# A nanobody against a nuclear transport factor 2 family protein

One residue from the end of our target's sequence sat a tryptophan, a broad aromatic side chain in a site otherwise rich in aspartates and histidines. The target was a nuclear transport factor 2 family protein from Actinomycetes, and the binder was a nanobody.

The target sequence: MTTTTAIDPTALVTAIQNRDSSALAASYAPDAVISIVDHDHPPASPQVLSGRAEIEAYYRDVCGRNLDHAVPTIVSTDTVLAFEQNCRYPDGVTVTCVTVASVFDGLITRQTIVQAWD

The starting nanobody: QVQLVESGGGLVQPRGSLRLSCAASGFTVRRAYMSWYRQAPGKEREMVSTIFGSRGRTNYSDSVKGRFTISRDNAKNTVYLHMNSLKPEDTAVYYCNADTPIGSPWGQGTQVTVSS

Predicted starting complex, target first:
Amino acid sequence: MTTTTAIDPTALVTAIQNRDSSALAASYAPDAVISIVDHDHPPASPQVLSGRAEIEAYYRDVCGRNLDHAVPTIVSTDTVLAFEQNCRYPDGVTVTCVTVASVFDGLITRQTIVQAWD
Amino acid sequence: QVQLVESGGGLVQPRGSLRLSCAASGFTVRRAYMSWYRQAPGKEREMVSTIFGSRGRTNYSDSVKGRFTISRDNAKNTVYLHMNSLKPEDTAVYYCNADTPIGSPWGQGTQVTVSS
């Protein structure tokens, strides 16, 4: 099929840590869907981002926040991407995110994020 | 849909006191990272104070420690900035900001002017 069907985990981690929202959004298929579960959006009623435009807006917002991001664990195959992300405010407040995503043709097509806030 | 509205700014004499309010809608202040910022003419916007978490953990910039107090009323979904011992250098537009799972709204700002 293609030789670039898996997402490069080093490139993804670099984009996250550098707050590069354009590089992050470019990892998504045009019709990709992200479902986010957090303290305001339980599994039965998650926050849903549909399509690259909404996903790009989401990442522009997150990348603009005054937090540092770390990715201690990442697994990437040609069909699955999974990672843990820790986001830390200067005063030590932390958000932990766990992501599992489906990959097709080197692009994310569906993703679930679970967030826990301090 | 998420929205912040600041109020309570005004003209005040040095050493005076003022209370700013930030009313939130579309999200719960108890579960958001709430911040006050200020921007004086010709200067960059700077963090003043934050409040976060179920216990209401607070933080302050060095320039306001001991003079300003951030608090919140979860029943009214409102965050306050209590400003005491005001100085001319506190003159600025004060903005409320929230980091929530769904967005990072800013209020429109409220002017505080401390006469010299």

We numbered each chain sequentially, without an antibody scheme. Every structure and outcome here came from computer prediction, and nothing was measured in a lab.

That tryptophan was the target's Trp117, and it met the binder's Phe52 and Pro101. Binder Tyr33 and Asn59 lay against the target loop carrying Asp91, binder Arg31 reached target His39 and Asp40, and the binder's third loop, CDR3, ran past target Arg65. Each mutant was built on the best design so far, which we'll call the working design, and compared with it.

## 1. Tyr33Arg

We began with Tyr33Arg, and the modelled interaction got much weaker. This CDR1 tyrosine had rested against target Tyr89, Asp91 and Val93, hydrogen bonding to the aspartate. With arginine, the binder could not be placed reliably. A positive charge might seem a natural partner for Asp91, but it apparently could not replace the tyrosine's fit.

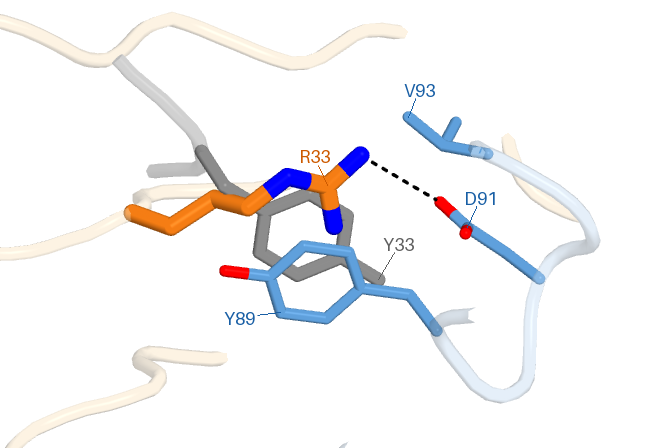
Tyr33Arg beside target Tyr89, Asp91 and Val93, with the old side chain gray, the new one orange and the target's residues blue. Dashes in these pictures mark polar contacts in a single prediction; the text counts only contacts that most of the models share.

## 2. Ile102Thr

Ile102Thr, in CDR3, strengthened the modelled interaction and gave us a new working design. Isoleucine had only grazed target His41 and Gln47, whereas threonine hydrogen bonded to His41, so a hydroxyl plausibly made better use of this polar spot. Binder Pro101 also gained contact with target Asp40, although binder Ser104 lost its hydrogen bond to target Asp61.

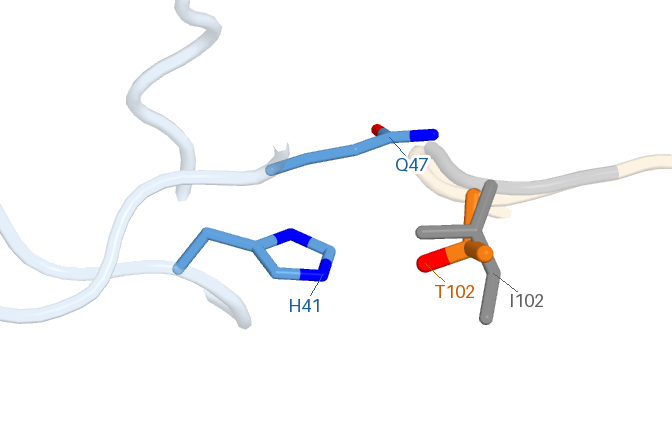
Ile102Thr with target His41 and Gln47.

## 3. Thr102Tyr

With Thr102Tyr, the modelled interaction became far weaker. The ring lay against target Asp40 and His41, but the hydrogen bond to His41 disappeared. Target His39 also lost its hydrogen bonds with binder Arg31 and its contact with binder Pro101. Those losses may have outweighed the bonds that binder Ser104 gained to target Asp61 and Arg65. We kept threonine.

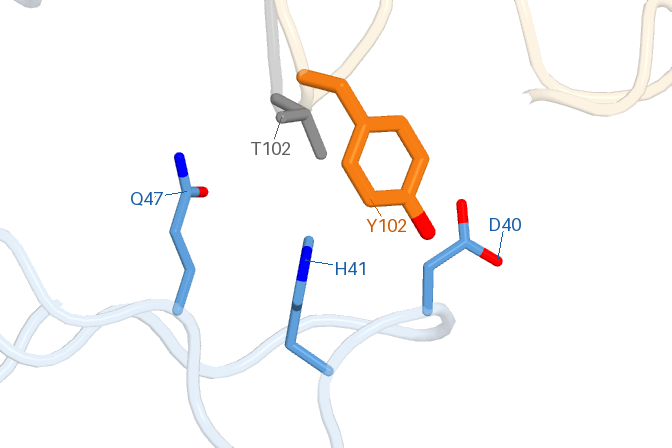
Thr102Tyr among target Asp40, His41 and Gln47.

## 4. Arg31Tyr + Tyr33Arg + Asp99Pro

Arg31Tyr + Tyr33Arg + Asp99Pro weakened the modelled interaction sharply, leaving no trustworthy arrangement of the complex. Binder Arg31 had formed a salt bridge with target Asp40, while binder Tyr33 and Asp99 had both touched target Tyr89. Tyr33Arg had already been costly alone, so this mutant told us little about the other swaps.

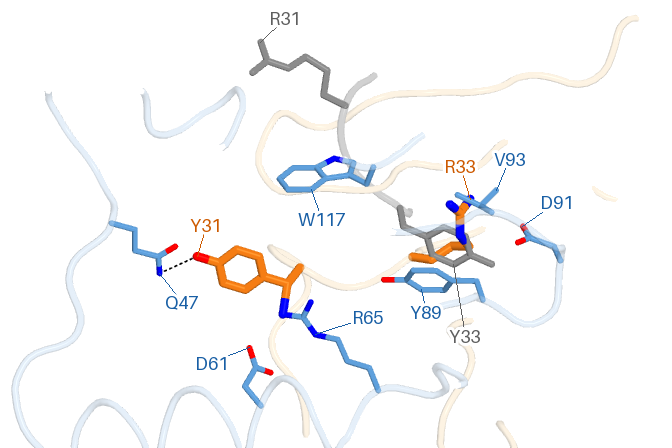
Tyr33Arg and Arg31Tyr, with target residues including Arg65, Tyr89, Asp91 and Trp117.

## 5. Asn59Arg

In CDR2, Asn59Arg made the modelled interaction much weaker. Asparagine had sat against target Asp91, and the mutant had no dependable position on the target. Again, offering that aspartate an opposite charge did not help. Arginine may have been too long for the space, though we had no new contacts to check.

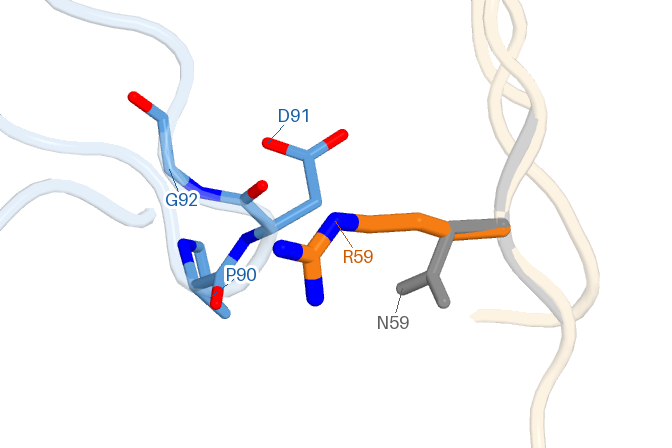
Asn59Arg laid onto the earlier design's pose, near target Pro90, Asp91 and Gly92.

## 6. Thr100Phe

The modelled interaction also weakened greatly with Thr100Phe. This CDR3 threonine had hydrogen bonded to target Arg65 through its backbone, and with phenylalanine the docking became uncertain. A backbone bond depends on where the loop lies, and a bulky ring might have pushed the loop out of place.

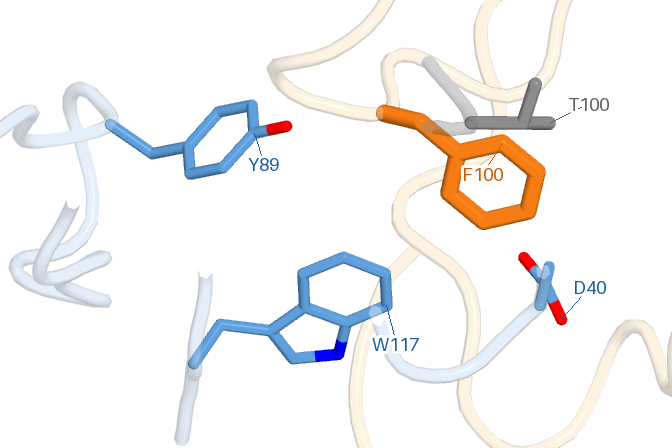
Thr100Phe with target Asp40, Tyr89 and Trp117.

## 7. Thr100Ser

Thr100Ser made the modelled interaction stronger, and we carried it forward. Serine kept the backbone bond to target Arg65. Elsewhere, the binder's framework Tyr37 gained a hydrogen bond to target Asn66, and binder Ser104 recovered its bond to target Asp61. Dropping a methyl group perhaps let the loop settle more comfortably, which would fit the trouble with phenylalanine.

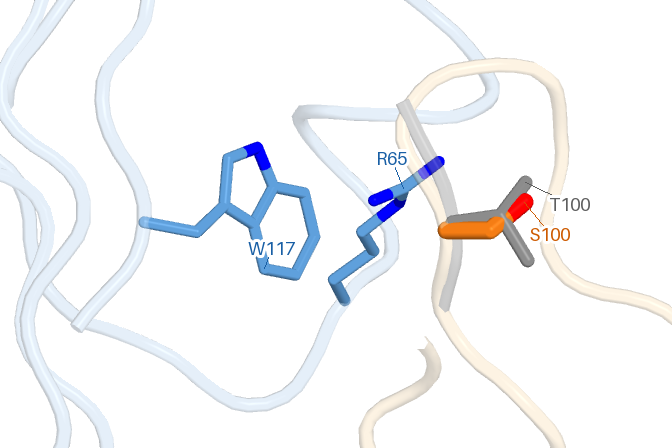
Thr100Ser with target Arg65 and Trp117.

## 8. Arg31Tyr

On its own, Arg31Tyr left the modelled interaction far weaker. Tyrosine still touched target His39, but lost arginine's hydrogen bonds there and the salt bridge to target Asp40. Binder Thr28 picked up a bond to Asp40, while several other contacts vanished, including the one from binder Tyr37 to target Asn66. This acidic loop seemed to favor a positive partner.

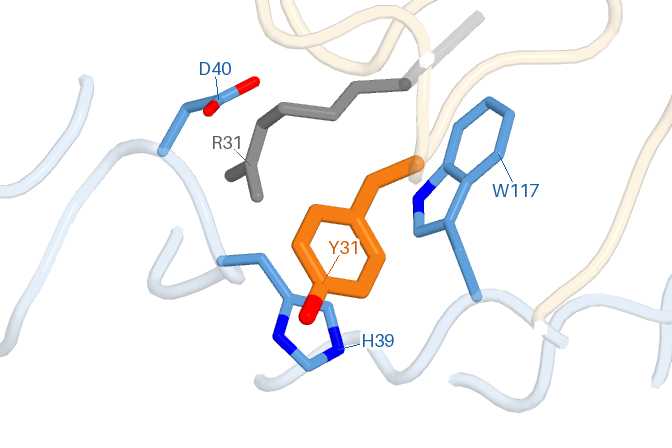
Arg31Tyr beside target His39, Asp40 and Trp117.

## 9. Ser54Arg + Pro101Thr + Thr102Phe

Ser54Arg + Pro101Thr + Thr102Phe produced a stronger modelled interaction, and all three swaps entered the working design. Binder Thr101 kept proline's contacts with target Asp38, His39, Asp40 and Trp117, and added a hydrogen bond to Asp40. Binder Phe102 leaned on target Asp40 and His41, where threonine had by then been making little contact. Position 54 had no consistent partner before or after.

Binder Arg57 also gained a bond to the backbone of target Asp91, while binder Gly103 lost one to target Arg65. This mutant alone could not assign the credit, but it showed that a ring at 102 was tolerable in this setting.

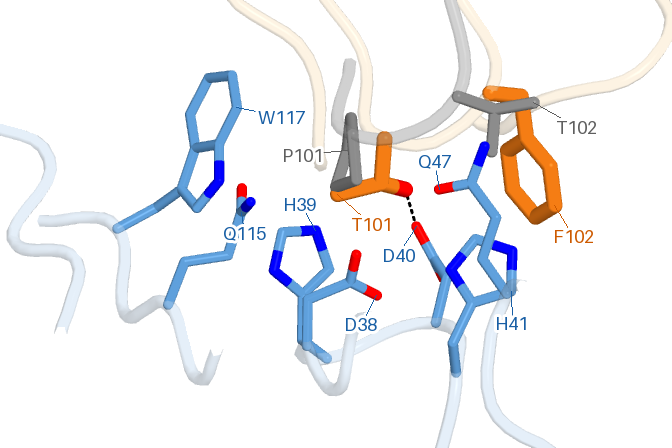
Pro101Thr and Thr102Phe, with target residues including Asp38, His39, Asp40, His41 and Trp117.

## 10. Tyr33Glu

Tyr33Glu gave a much weaker modelled interaction, and the complex could not be predicted with confidence. Glutamate removed the ring that had met target Tyr89 and Val93, and probably brought a negative charge close to target Asp91. Neither charge had now substituted for tyrosine.

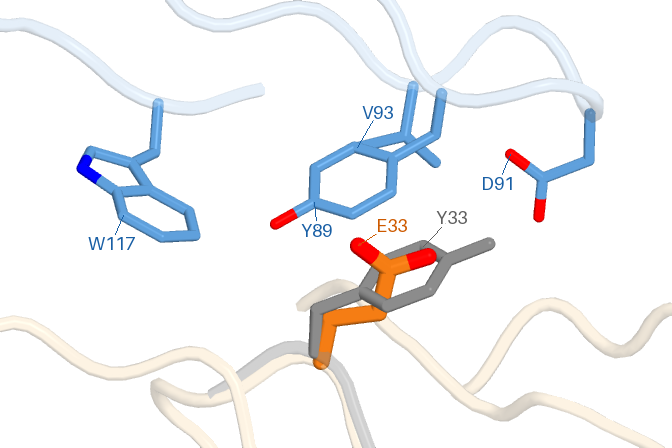
Tyr33Glu laid onto the earlier design's pose, with target Tyr89, Asp91, Val93 and Trp117.

## 11. Tyr33Arg + Asp99Glu + Phe102Ile

Under Tyr33Arg + Asp99Glu + Phe102Ile, the modelled interaction was again far weaker, and no reliable complex emerged. Binder Asp99 had touched target Arg65 and hydrogen bonded to target Tyr89, and binder Phe102 had met target His41. Because losing Tyr33 could have been enough, we could not judge the longer acid or the isoleucine.

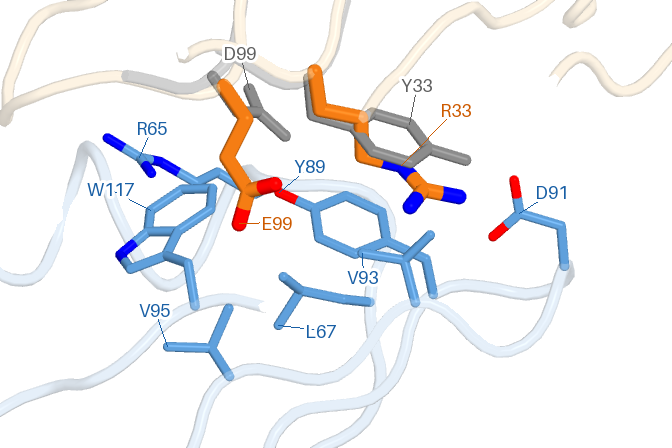
Tyr33Arg and Asp99Glu laid onto the earlier design's pose, near target Arg65, Tyr89 and Asp91.

## 12. Phe52Leu

Phe52Leu weakened the modelled interaction by a wide margin. The CDR2 phenylalanine had spanned target Val93, Trp117 and Asp118, but leucine reached only Val93. The bond from binder Tyr37 to target Asn66 went too. Being hydrophobic was apparently not enough, and reaching the tryptophan seemed to take a broad ring.

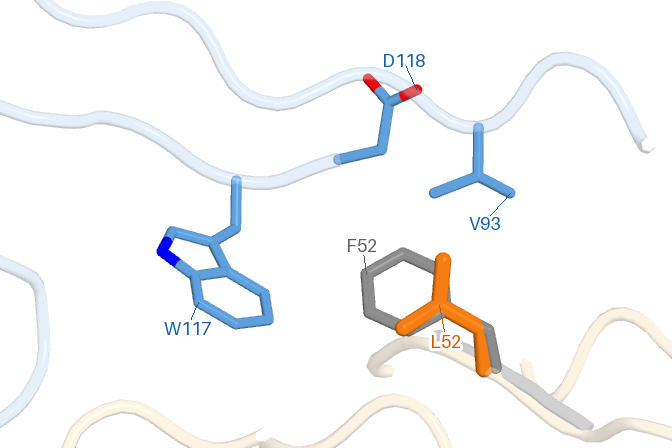
Phe52Leu facing target Val93, Trp117 and Asp118.

## 13. Tyr33Phe

Tyr33Phe made the modelled interaction much weaker. This swap kept the ring and removed only the hydroxyl, yet the binder's placement became unreliable. That suggested the hydrogen bond to target Asp91 was central to what tyrosine did.

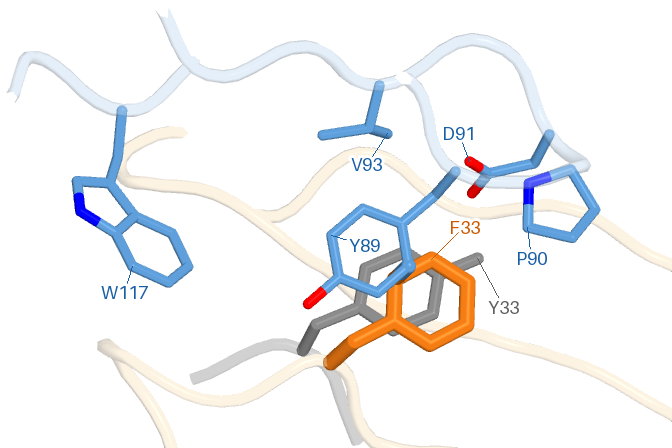
Tyr33Phe with target residues including Tyr89, Asp91 and Val93.

## 14. Tyr33Leu

A far weaker modelled interaction followed Tyr33Leu as well, with no convincing docking. Leucine offered a nonpolar surface for target Val93, but had neither a ring to set against target Tyr89 nor a donor for target Asp91. The position seemed to need shape and hydrogen bonding together.

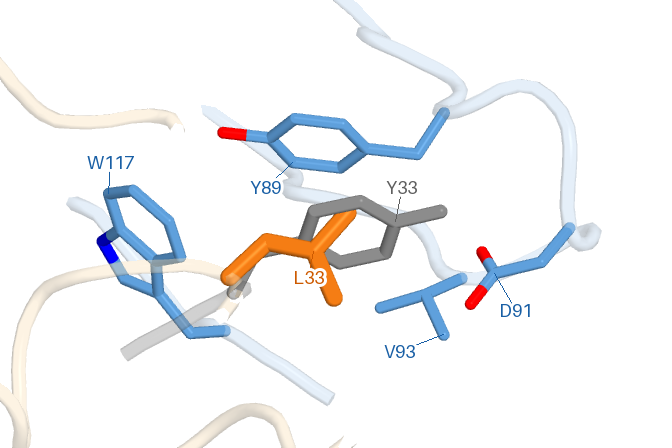
Tyr33Leu with target Tyr89, Asp91, Val93 and Trp117.

## 15. Phe52Tyr

Phe52Tyr left the modelled interaction essentially unchanged, so we kept phenylalanine. Tyrosine preserved the contacts with target Val93, Trp117 and Asp118 and added a hydrogen bond to the Asp118 backbone. The ring appeared to be what mattered, and the extra bond may merely have replaced one to water.

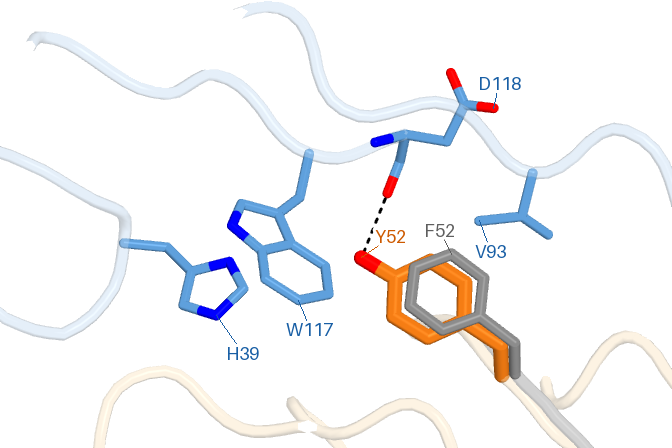
Phe52Tyr with target His39, Val93, Trp117 and Asp118.

## 16. Thr101Pro

Going back with Thr101Pro weakened the modelled interaction greatly. Proline still touched target Asp38, Asp40 and Trp117, but lost the contact with His39 and the hydrogen bond to Asp40. Binder Arg57 let go of target Asp91, while binder Gly103 regained its bond to target Arg65. This mutant isolated one of the three swaps adopted together and showed that threonine mattered in that setting, probably because it could donate a hydrogen bond where proline could not.

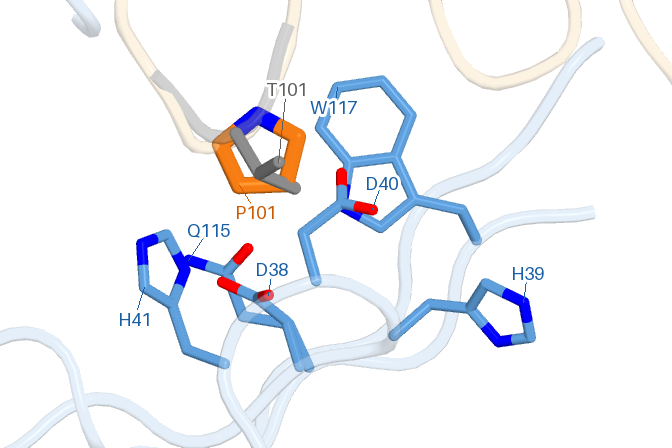
Thr101Pro among target residues including Asp38, His39, Asp40 and Trp117.

## 17. Tyr33Leu + Arg57Ile + Ser100Ala

With Tyr33Leu + Arg57Ile + Ser100Ala, the modelled interaction got much weaker and the binder's position was uncertain. The swaps removed two side chains that had hydrogen bonded to target Asp91, and altered the residue whose backbone held target Arg65. Tyr33Leu had done similar damage alone, so the other two effects stayed unresolved.

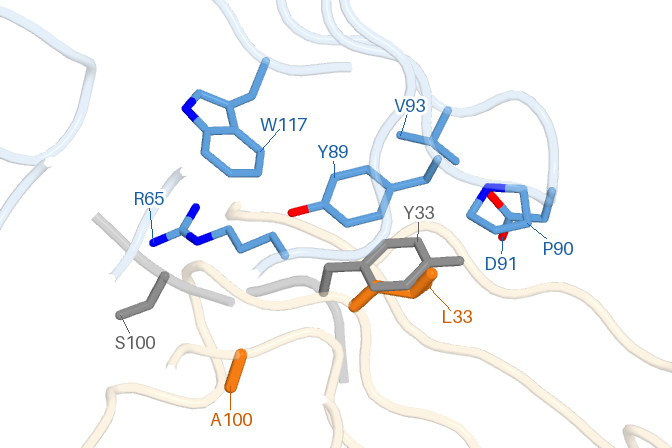
Tyr33Leu and Ser100Ala, with target residues including Arg65, Tyr89 and Asp91.

## 18. Tyr33Ser + Asn59Asp + Asp99Tyr

Tyr33Ser + Asn59Asp + Asp99Tyr yielded a far weaker modelled interaction, without a credible complex. Serine was probably too short to bridge target Tyr89 and Asp91 as tyrosine had. The new aspartate may have repelled Asp91, and position 99 lost its negative charge beside target Arg65. We could not separate these effects.

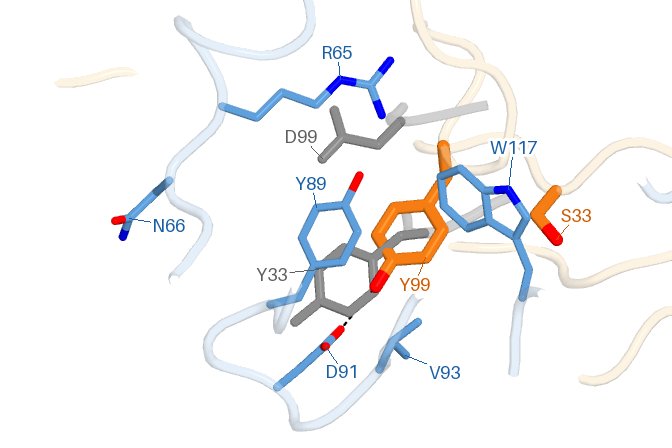
Asp99Tyr and Tyr33Ser, with target residues including Arg65, Tyr89 and Asp91.

## What this target wanted

The best design was mutant 9, which differed from the start by Ser54Arg + Thr100Ser + Pro101Thr + Ile102Phe. Its modelled interaction was far stronger than the starting nanobody's, and its interface was predicted with confidence.

The final sequence: QVQLVESGGGLVQPRGSLRLSCAASGFTVRRAYMSWYRQAPGKEREMVSTIFGRRGRTNYSDSVKGRFTISRDNAKNTVYLHMNSLKPEDTAVYYCNADSTFGSPWGQGTQVTVSS

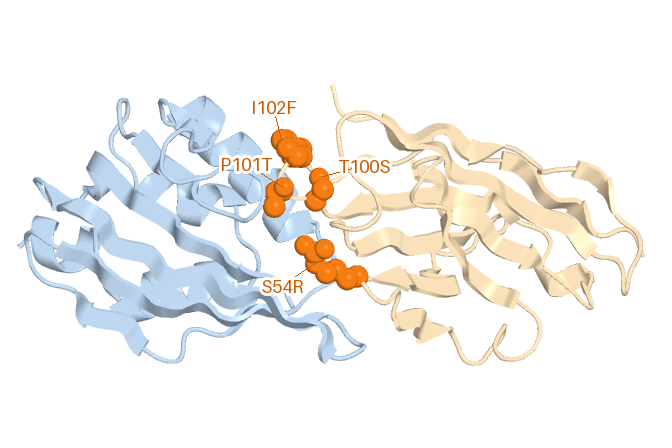
The whole final complex, with the target pale blue, the binder pale orange and side chains that differ from the start as orange spheres.

Around target Tyr89, Asp91 and Val93, the predictions favored tyrosine at binder position 33, with both its ring and its hydroxyl. Binder Thr50, Arg57 and Asn59 also met Asp91, and binder Asp99 bonded to Tyr89, although of these only Asn59 was tested alone. Against target Trp117, the predictions favored an aromatic ring at binder position 52, either phenylalanine or tyrosine.

At the target loop from Asp38 to His41, they favored the binder's Arg31 for a salt bridge and Thr101 for a hydrogen bond, both to Asp40. Binder position 102 seemed to depend on its neighbors, with phenylalanine accepted alongside Ser100 and Thr101. Near target Arg65, they favored a small serine at binder position 100.

The changes they argued against were replacing Tyr33, putting arginine at 59 or a bulky ring at 100, shrinking the ring at 52 to leucine, and giving up either Arg31 or Thr101 beside the target's Asp40.